Q: The target is Cupin from Acholeplasmataceae bacterium: MIENIYQDIKHLVEEEVVDEIFSSEIVKISRISSTNQTTDWFDEKWKEVAILLEGEAIIEFLDRKVEMIKGDIIKIKPHEVHRVINTSPKGLWLAIYFKDK

The starting binder is this nanobody: QVQLQESGGGLVQPGGSLRLSCAASGRTDNTKGMGWFRQAPGKGREFVASIEWSDGDADYTDSVKGRFTISRDNAKNTMYLQMNNLKPEDTATYYCARYFYNERIRRWPVDTHWGQGTQVTVSS

Modelled complex:
């Protein structure tokens, strides 16, 4: 279990590393660490609030792009198809997923 | 590689019905689900409905709940969208998409290699 979001971070060349911080039927919280990789496109059922703690990235939607730097917060609606273009050698995210009642 | 072919669009009056089909061919063995997206002129492509291939669990955007029903036929690798009580705001090009399982990351990305789509026009 992660006790400090900045400790024991792993960075893989091919894929983001997703570490679970908390999980329930209505909320999931993950730490995501990255390198200069671009993710697949995702269609998530849950609302998402993602905070970029370290690094730089672009969140690409089907119709727009959002540039992000350290400290930026993005809110993603359910079924807003997106991918992450990580543009720094090391990146770190806090991602909070929750159901929309 | 997977080929997706949409069909079933047309011109209907408000309150009418249409049934869309999407046939998948090619390498379909890792399909976890399929979905419908739509794009009206001058707007972004938006989610309409999706269905899980294994159990038929479906999800819908709020504006179509109660009017649209998504279904699948796994043997034919085909997904359907029954659209009832159509409204002018449903006018769009409808695209199907496939969700595939990526074992490396244990997630179901969506394949955004869109086909030509099928046009649905709702006008009086």
């Amino acid at each position: 279990m992660i006790e400090n979001i900045y400790q024991d971070i792993k960075h893989l060349v091919e894929e983001e590393v997703v570490d679970e911080i908390f999980s329930s039927e209505i909320v999931k919280i993950s730490r995501i660490s990255s390198t200069n990789q671009t993710t697949d496109w995702f269609d998530e059922k849950w609302k998402e609030v993602a905070i970029l703690l370290e690094g730089e990235a672009i969140i690409e939607f089907l119709d727009r792009k959002v540039e992000m730097i350290k400290g930026d917060i993005i809110k993603i609606k359910p079924h807003e198809v997106h991918r992450v273009i990580n543009t720094s050698p090391k990146g770190l995210w806090l991602a909070i997923y929750f159901k929309d009642k | 590689q997977v080929q997706l072919q949409e069909s079933g669009g047309g011109l209907v009056q408000p309150g009418g019905s249409l049934r869309l089909s999407c046939a998948a061919s090619g390498r379909t063995d890792n399909t976890k689900g399929m979905g419908w997206f739509r794009q009206a002129p001058g707007k972004g492509r938006e989610f309409v409905a999706s269905i899980e291939w294994s159990d038929g669990d479906a999800d819908y955007t709020d504006s179509v709940k109660g009017r649209f029903t998504i279904s699948r036929d796994n043997a034919k690798n085909t997904m359907y969208l029954q659209m009832n009580n159509l409204k002018p705001e449903d006018t769009a090009t409808y695209y199907c998409a496939r969700y595939f399982y990526n074992e490396r990351i244990r997630r179901w990305p969506v394949d955004t290699h869109w086909g030509q789509g099928t046009q649905v026009t709702v006008s009086s």

A: All structures and effects on binding described here come from a prediction model, not from laboratory measurements.

Q: With each chain numbered sequentially, the binder's Arg107, in CDR3, rests against the target's Phe42 and forms a salt bridge with its Glu44. What does Arg107Ile do?

A: It is predicted to destabilize the complex, so arginine stays. Isoleucine touches Phe42 and Glu44 but cannot pair with a charge. Elsewhere, the binder's Glu52, Ile105 and Thr112 lose, respectively, a salt bridge to the target's Lys45, contact with its Glu15 and a hydrogen bond to its Trp41. The cost may reflect this wider loosening.

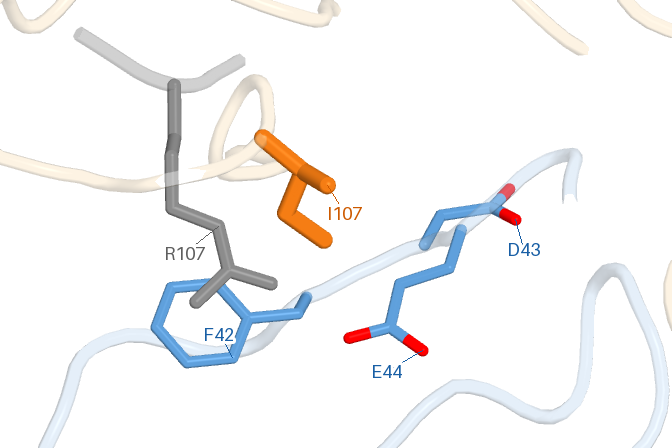
Arg107Ile beside the target's Phe42, Asp43 and Glu44, with the old side chain gray, the new one orange and target residues blue. Here and below, any dashes link polar atoms that lie close in one sampled model; the text goes by what most predictions agree on, which may be fewer bonds.

Q: The binder's Tyr99 hydrogen-bonds to the target's Asp43, and Ile105 lies against the target's Glu15 and Phe42. How does the CDR3 mutant Tyr99Gly/Ile105Leu/Arg107Tyr fare?

A: It is predicted to destabilize the complex greatly and is dropped. No reliable binding arrangement emerges, so there are no new contacts to read. Glycine may leave a gap beside Asp43, but no single swap can be blamed.

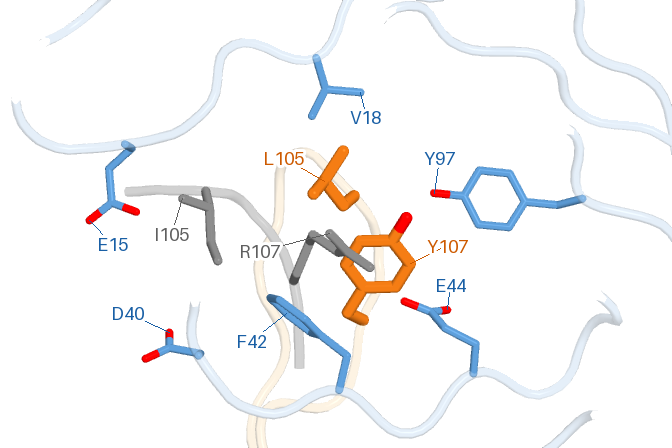
Arg107Tyr and Ile105Leu with the target's Glu15, Val18, Phe42 and Glu44.

Q: What about Arg107Asp/Val110Met/Thr112Ile? In CDR3, Val110 and Thr112 each touch and hydrogen-bond to the target's Trp41, valine through the backbone. Val110 also meets the target's Val81.

A: Strong destabilization is predicted, and the nanobody cannot be placed with confidence. Aspartate might repel the target's Glu44 and methionine might crowd Trp41, though these effects cannot be separated.

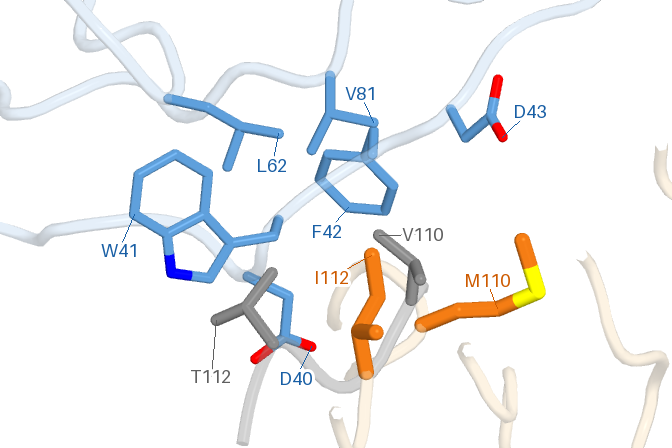
Val110Met and Thr112Ile near the target's Trp41, Leu62 and Val81.

Q: Suppose only the threonine against the target's Trp41 changes, as Thr112Asn?

A: That alone is predicted to destabilize the complex severely, leaving its geometry uncertain. Asparagine can still form hydrogen bonds, so the likelier loss is threonine's compact, branched shape against the tryptophan ring.

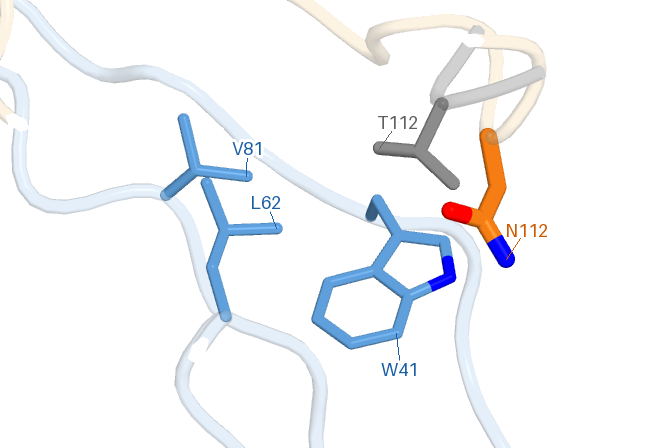
Thr112Asn with the target's Trp41, Leu62 and Val81.

Q: And Tyr99Trp, at the binder tyrosine that leans on and hydrogen-bonds to the target's Asp43?

A: This mutant is predicted to destabilize the complex sharply, so the starting sequence remains the best design so far. The larger ring may not fit beside Asp43, but there is no trustworthy pose to confirm that.

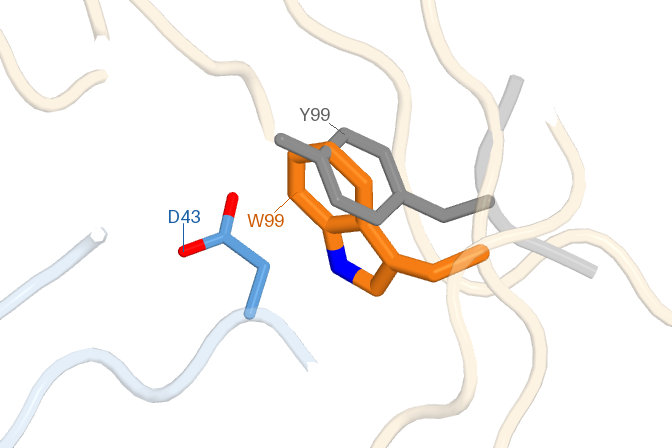
Tyr99Trp beside the target's Asp43.

Q: Pro109 in CDR3 sits against the target's Asp40 and Phe42. What happens with Pro109Leu?

A: It is predicted to stabilize the complex greatly and becomes the best design so far. Leucine touches the same residues, but the surrounding loop adjusts. The binder's Arg104 gains a hydrogen bond to the target's Glu16 backbone, Ile105 shifts from the target's Glu15 to its Val18, and Arg106 forms a salt bridge with the target's Glu20. The binder's Asn102 loses its hydrogen bond to Asp40. Proline restricts the backbone, so removing it plausibly lets CDR3 settle more favorably.

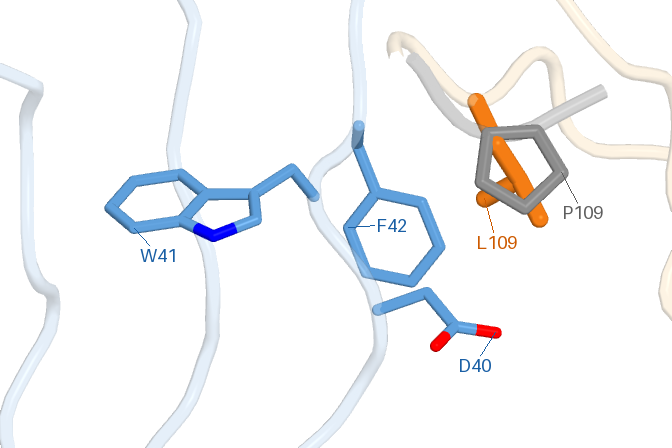
Pro109Leu with the target's Asp40, Trp41 and Phe42.

Q: With Leu109 carried forward, Arg107 touches the target's Phe42, forms salt bridges with its Glu44 and Glu48, and hydrogen-bonds to its Tyr97. Asp59 in CDR2 hydrogen-bonds to the target's His79. What does Asp59Val/Tyr99Leu/Arg107Tyr do?

A: The prediction is a heavily destabilized complex with no dependable pose. Each swap removes a group that made a polar contact, and the combined loss may be too much.

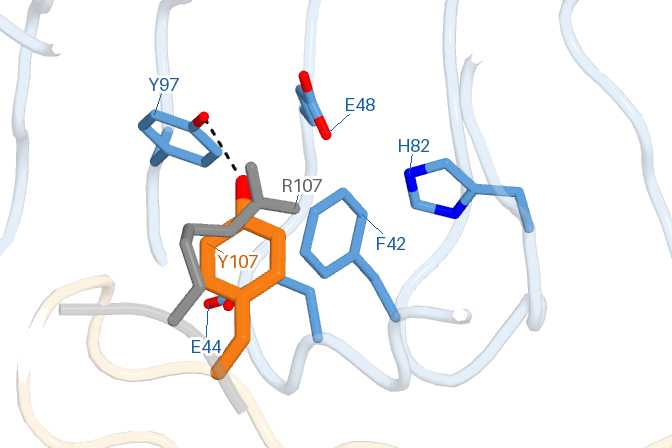
Arg107Tyr among the target's Phe42, Glu44, Glu48, His82 and Tyr97.

Q: How about Asp59Thr/Tyr99Asp/Leu109Arg? The old residues meet the target at His79, at Asp43, and at Asp40 and Phe42, respectively.

A: Together these are predicted to destabilize the complex greatly, and the new contacts are unresolved. Repulsion between the binder's new Asp99 and the target's Asp43 is one plausible contributor.

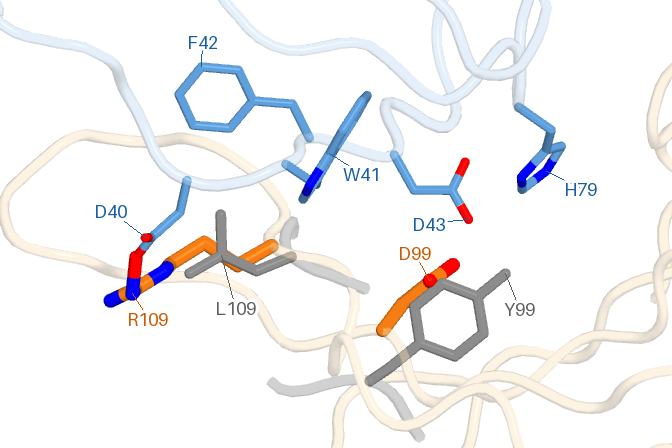
Leu109Arg and Tyr99Asp near the target's Asp40, Phe42 and Asp43.

Q: Tyr99Phe removes the hydroxyl from the binder residue that hydrogen-bonds to the target's Asp43. What follows?

A: Predicted stability is about the same, and tyrosine is retained. Phenylalanine still lies against Asp43 without the hydrogen bond, suggesting that this bond adds little while a ring of that size fills the space.

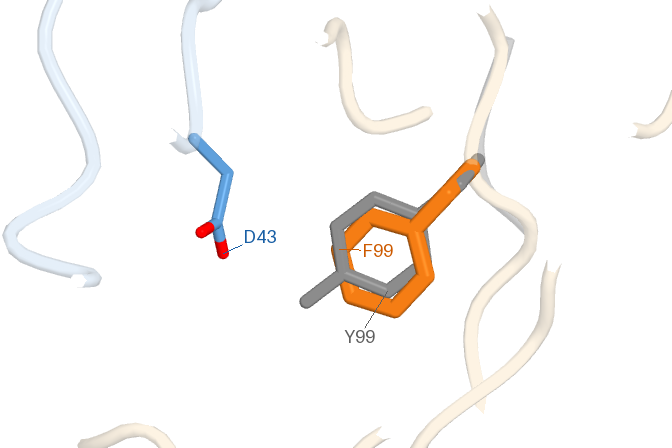
Tyr99Phe beside the target's Asp43.

Q: Ser50 in CDR2 only grazes the target's His79. What about Ser50Trp/Tyr99Leu/Arg107Tyr, which also changes the partners of the target's Asp43 and Glu44?

A: It is predicted to destabilize the complex severely, with no convincing placement of the binder. Tryptophan may be too bulky there. However, Tyr99Leu/Arg107Tyr also appears in an earlier destabilized mutant, so that pair could be responsible.

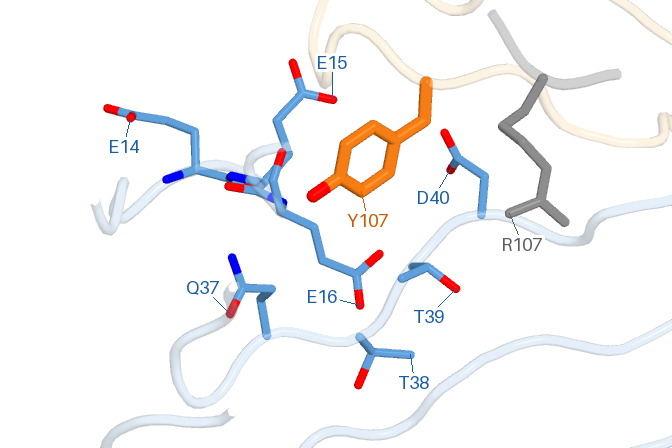
Arg107Tyr with target residues including Glu15, Glu16, Thr39 and Asp40.

Q: The binder's Arg104 pairs with the target's Glu15 and bonds to its Glu16 backbone, while Val110 and Thr112 hold the target's Trp41. How does Arg104Phe/Val110Phe/Thr112Ser fare?

A: A large destabilization is predicted, without a reliable structure to inspect. Phenylalanine at 110 could crowd Trp41, and serine lacks threonine's methyl group, but neither swap is isolated here.

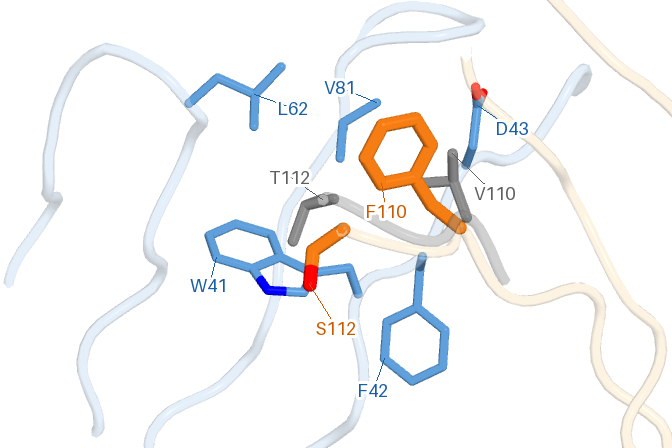
Val110Phe and Thr112Ser around the target's Trp41, Leu62 and Val81.

Q: What does Arg107Met do, given the arginine's contacts with the target's Phe42, Glu44, Glu48 and Tyr97?

A: It is predicted to leave stability essentially unchanged and is not adopted. Methionine still lies along Phe42, Glu44 and Tyr97, without the salt bridges or hydrogen bond. With Leu109 present in the binder, packing at 107 seems to matter more than charge.

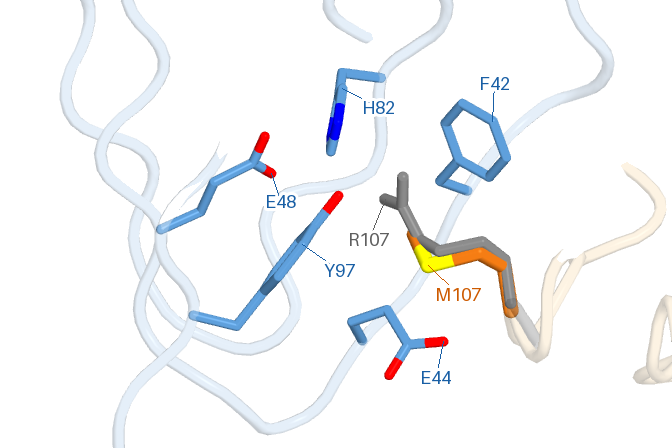
Arg107Met among the target's Phe42, Glu44, Glu48, His82 and Tyr97.

Q: Consider Arg106Lys/Arg107Val/Thr112Ile. Besides that same arginine, it changes the residues bonded to the target's Glu20 and Trp41.

A: The complex is predicted to be about as stable as before, so the swaps are set aside. Lys106 gives up Glu20 and just brushes the target's Glu44. Val107 touches the target's Phe42 and Glu44, while the binder's Ile105 leaves Phe42. Ile112 loses the hydrogen bond but rests against the target's Trp41 and Leu62, which supports the idea that a branched shape matters there.

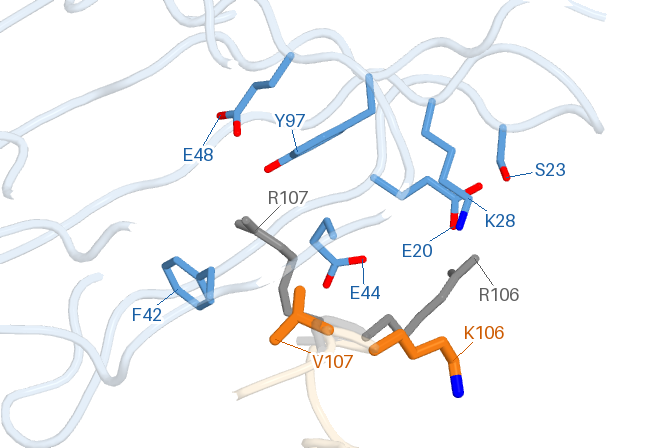
Arg107Val and Arg106Lys with the target's Glu20, Phe42, Glu44 and Tyr97.

Q: And Arg104Trp, where the binder reaches the target's Glu15 and the backbone of its Glu16?

A: No appreciable change in stability is predicted, and arginine stays. Tryptophan hardly reaches Glu15, and the polar bonds disappear, so they probably contribute little overall.

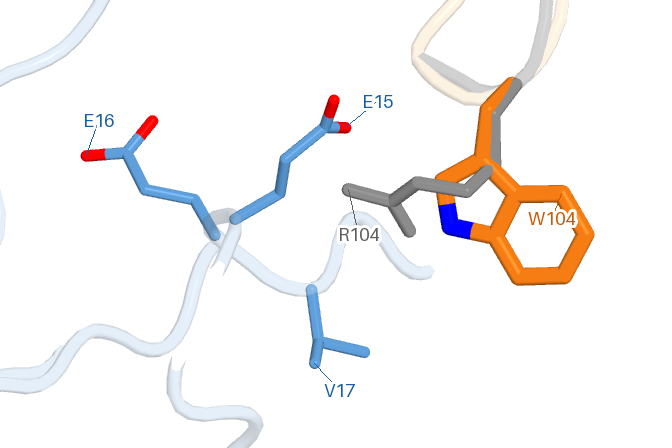
Arg104Trp beside the target's Glu15, Glu16 and Val17.

Q: Asn30 in CDR1 and Phe100 in CDR3 have no persistent target contact, whereas Arg106 pairs with the target's Glu20. What does Asn30Gly/Phe100Leu/Arg106Gly do?

A: It is predicted neither to stabilize nor to destabilize the complex noticeably, and is not kept. Gly30 and Leu100 still make no lasting contact, and Gly106 only skims the target's Glu44. The Glu20 salt bridge and the binder's Thr112 hydrogen bond to the target's Trp41 vanish, so both appear dispensable.

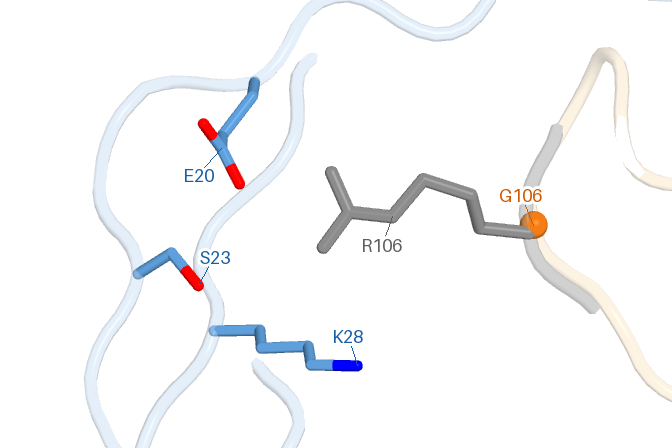
Arg106Gly with the target's Glu20, Ser23 and Lys28.

Q: The binder's Leu109 lies against the target's Asp40 and Phe42. What about Leu109Phe?

A: Predicted stability holds level, and leucine remains. Phenylalanine keeps those contacts and adds the target's Trp41, but the binder's Ile105, Arg106 and Val110 lose their side-chain contacts with the target's Phe42, Glu20 and Trp41, respectively. The gain and losses may cancel.

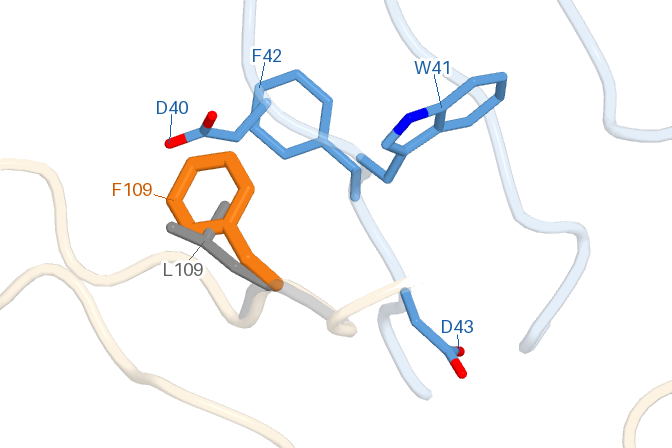
Leu109Phe with the target's Asp40, Trp41, Phe42 and Asp43.

Q: And Leu109Glu, at the same spot by the target's Asp40 and Phe42?

A: This swap is also predicted to be neutral and is not carried forward. Glutamate touches both residues, despite bringing its negative charge near Asp40. Since leucine, phenylalanine and glutamate fare alike, the earlier gain probably comes mainly from removing proline.

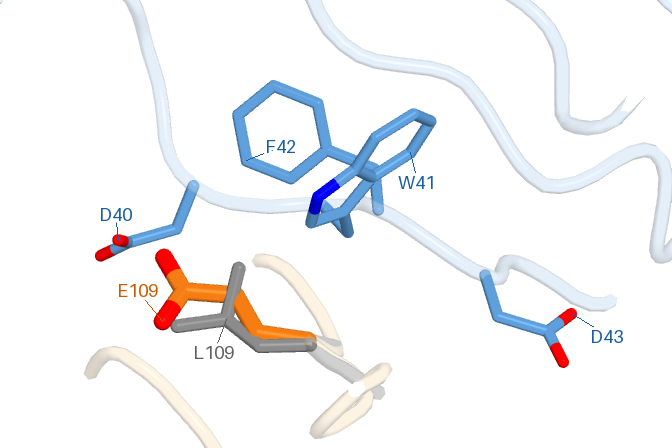
Leu109Glu with the target's Asp40, Trp41, Phe42 and Asp43.

Q: Glu52 and Asp57 in CDR2 form salt bridges with the target's Lys45, and Tyr99 hydrogen-bonds to the target's Asp43. How does Glu52Asp/Asp57Glu/Tyr99Lys fare?

A: It is predicted to stabilize the complex and becomes the best design so far. Lys99 lies against Asp43 and forms a salt bridge with it. Asp52 and Glu57 make no consistent target contact, and the binder's Trp108 stops packing against the target's Glu44. The new charge pair is the likeliest source of the gain, although the swaps arrive together and none can take sole credit.

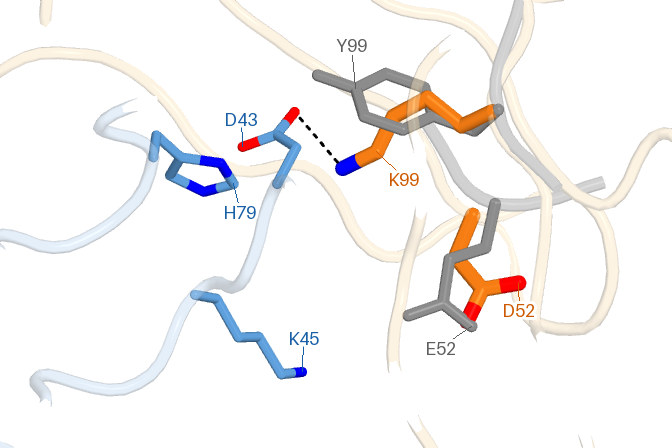
Tyr99Lys and Glu52Asp with the target's Asp43, Lys45 and His79.

Q: Which design is best overall?

A: The one carrying Glu52Asp/Asp57Glu/Tyr99Lys/Pro109Leu. These swaps are predicted to stabilize the complex greatly relative to the start, and the interface is modelled with confidence.

Its sequence is: QVQLQESGGGLVQPGGSLRLSCAASGRTDNTKGMGWFRQAPGKGREFVASIDWSDGEADYTDSVKGRFTISRDNAKNTMYLQMNNLKPEDTATYYCARKFYNERIRRWLVDTHWGQGTQVTVSS

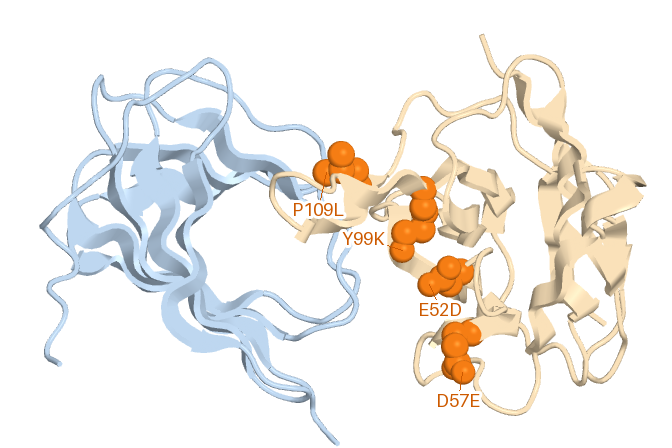
The whole final complex, with the target pale blue, the binder pale orange and side chains that differ from the start as orange spheres.

Q: What does this target want from a binder?

A: The predictions favor a CDR3 that runs along the target from Asp40 to Glu44. The binder's Trp108 and Val110 make backbone hydrogen bonds to the target's Asp43 and Trp41, while binder positions 105, 107 and 109 surround the target's Phe42. Alongside, the binder's Phe37 covers the target's Val81, Arg45 and Trp114 meet the target's Leu62, and Phe47 and Asp59 meet the target's His79.

The clearest predicted preference is to replace proline at binder position 109, where leucine, phenylalanine and glutamate serve similarly. At 99, lysine facing Asp43 is favored in the company of Asp52 and Glu57, while tyrosine and phenylalanine are interchangeable. Position 112 suits branched threonine or, in one combination, isoleucine. Position 107 suits a side chain that packs along Phe42, such as arginine or methionine. The salt bridges from binder positions 52, 57, 104 and 106 look optional.

The predictions argue against tryptophan at 99, asparagine at 112 and isoleucine at 107, each judged alone in the starting design. Glycine, leucine or aspartate at 99, tyrosine or aspartate at 107, arginine at 109, larger residues at 110 and replacements for Asp59 also call for caution, though they appear only in combined mutants.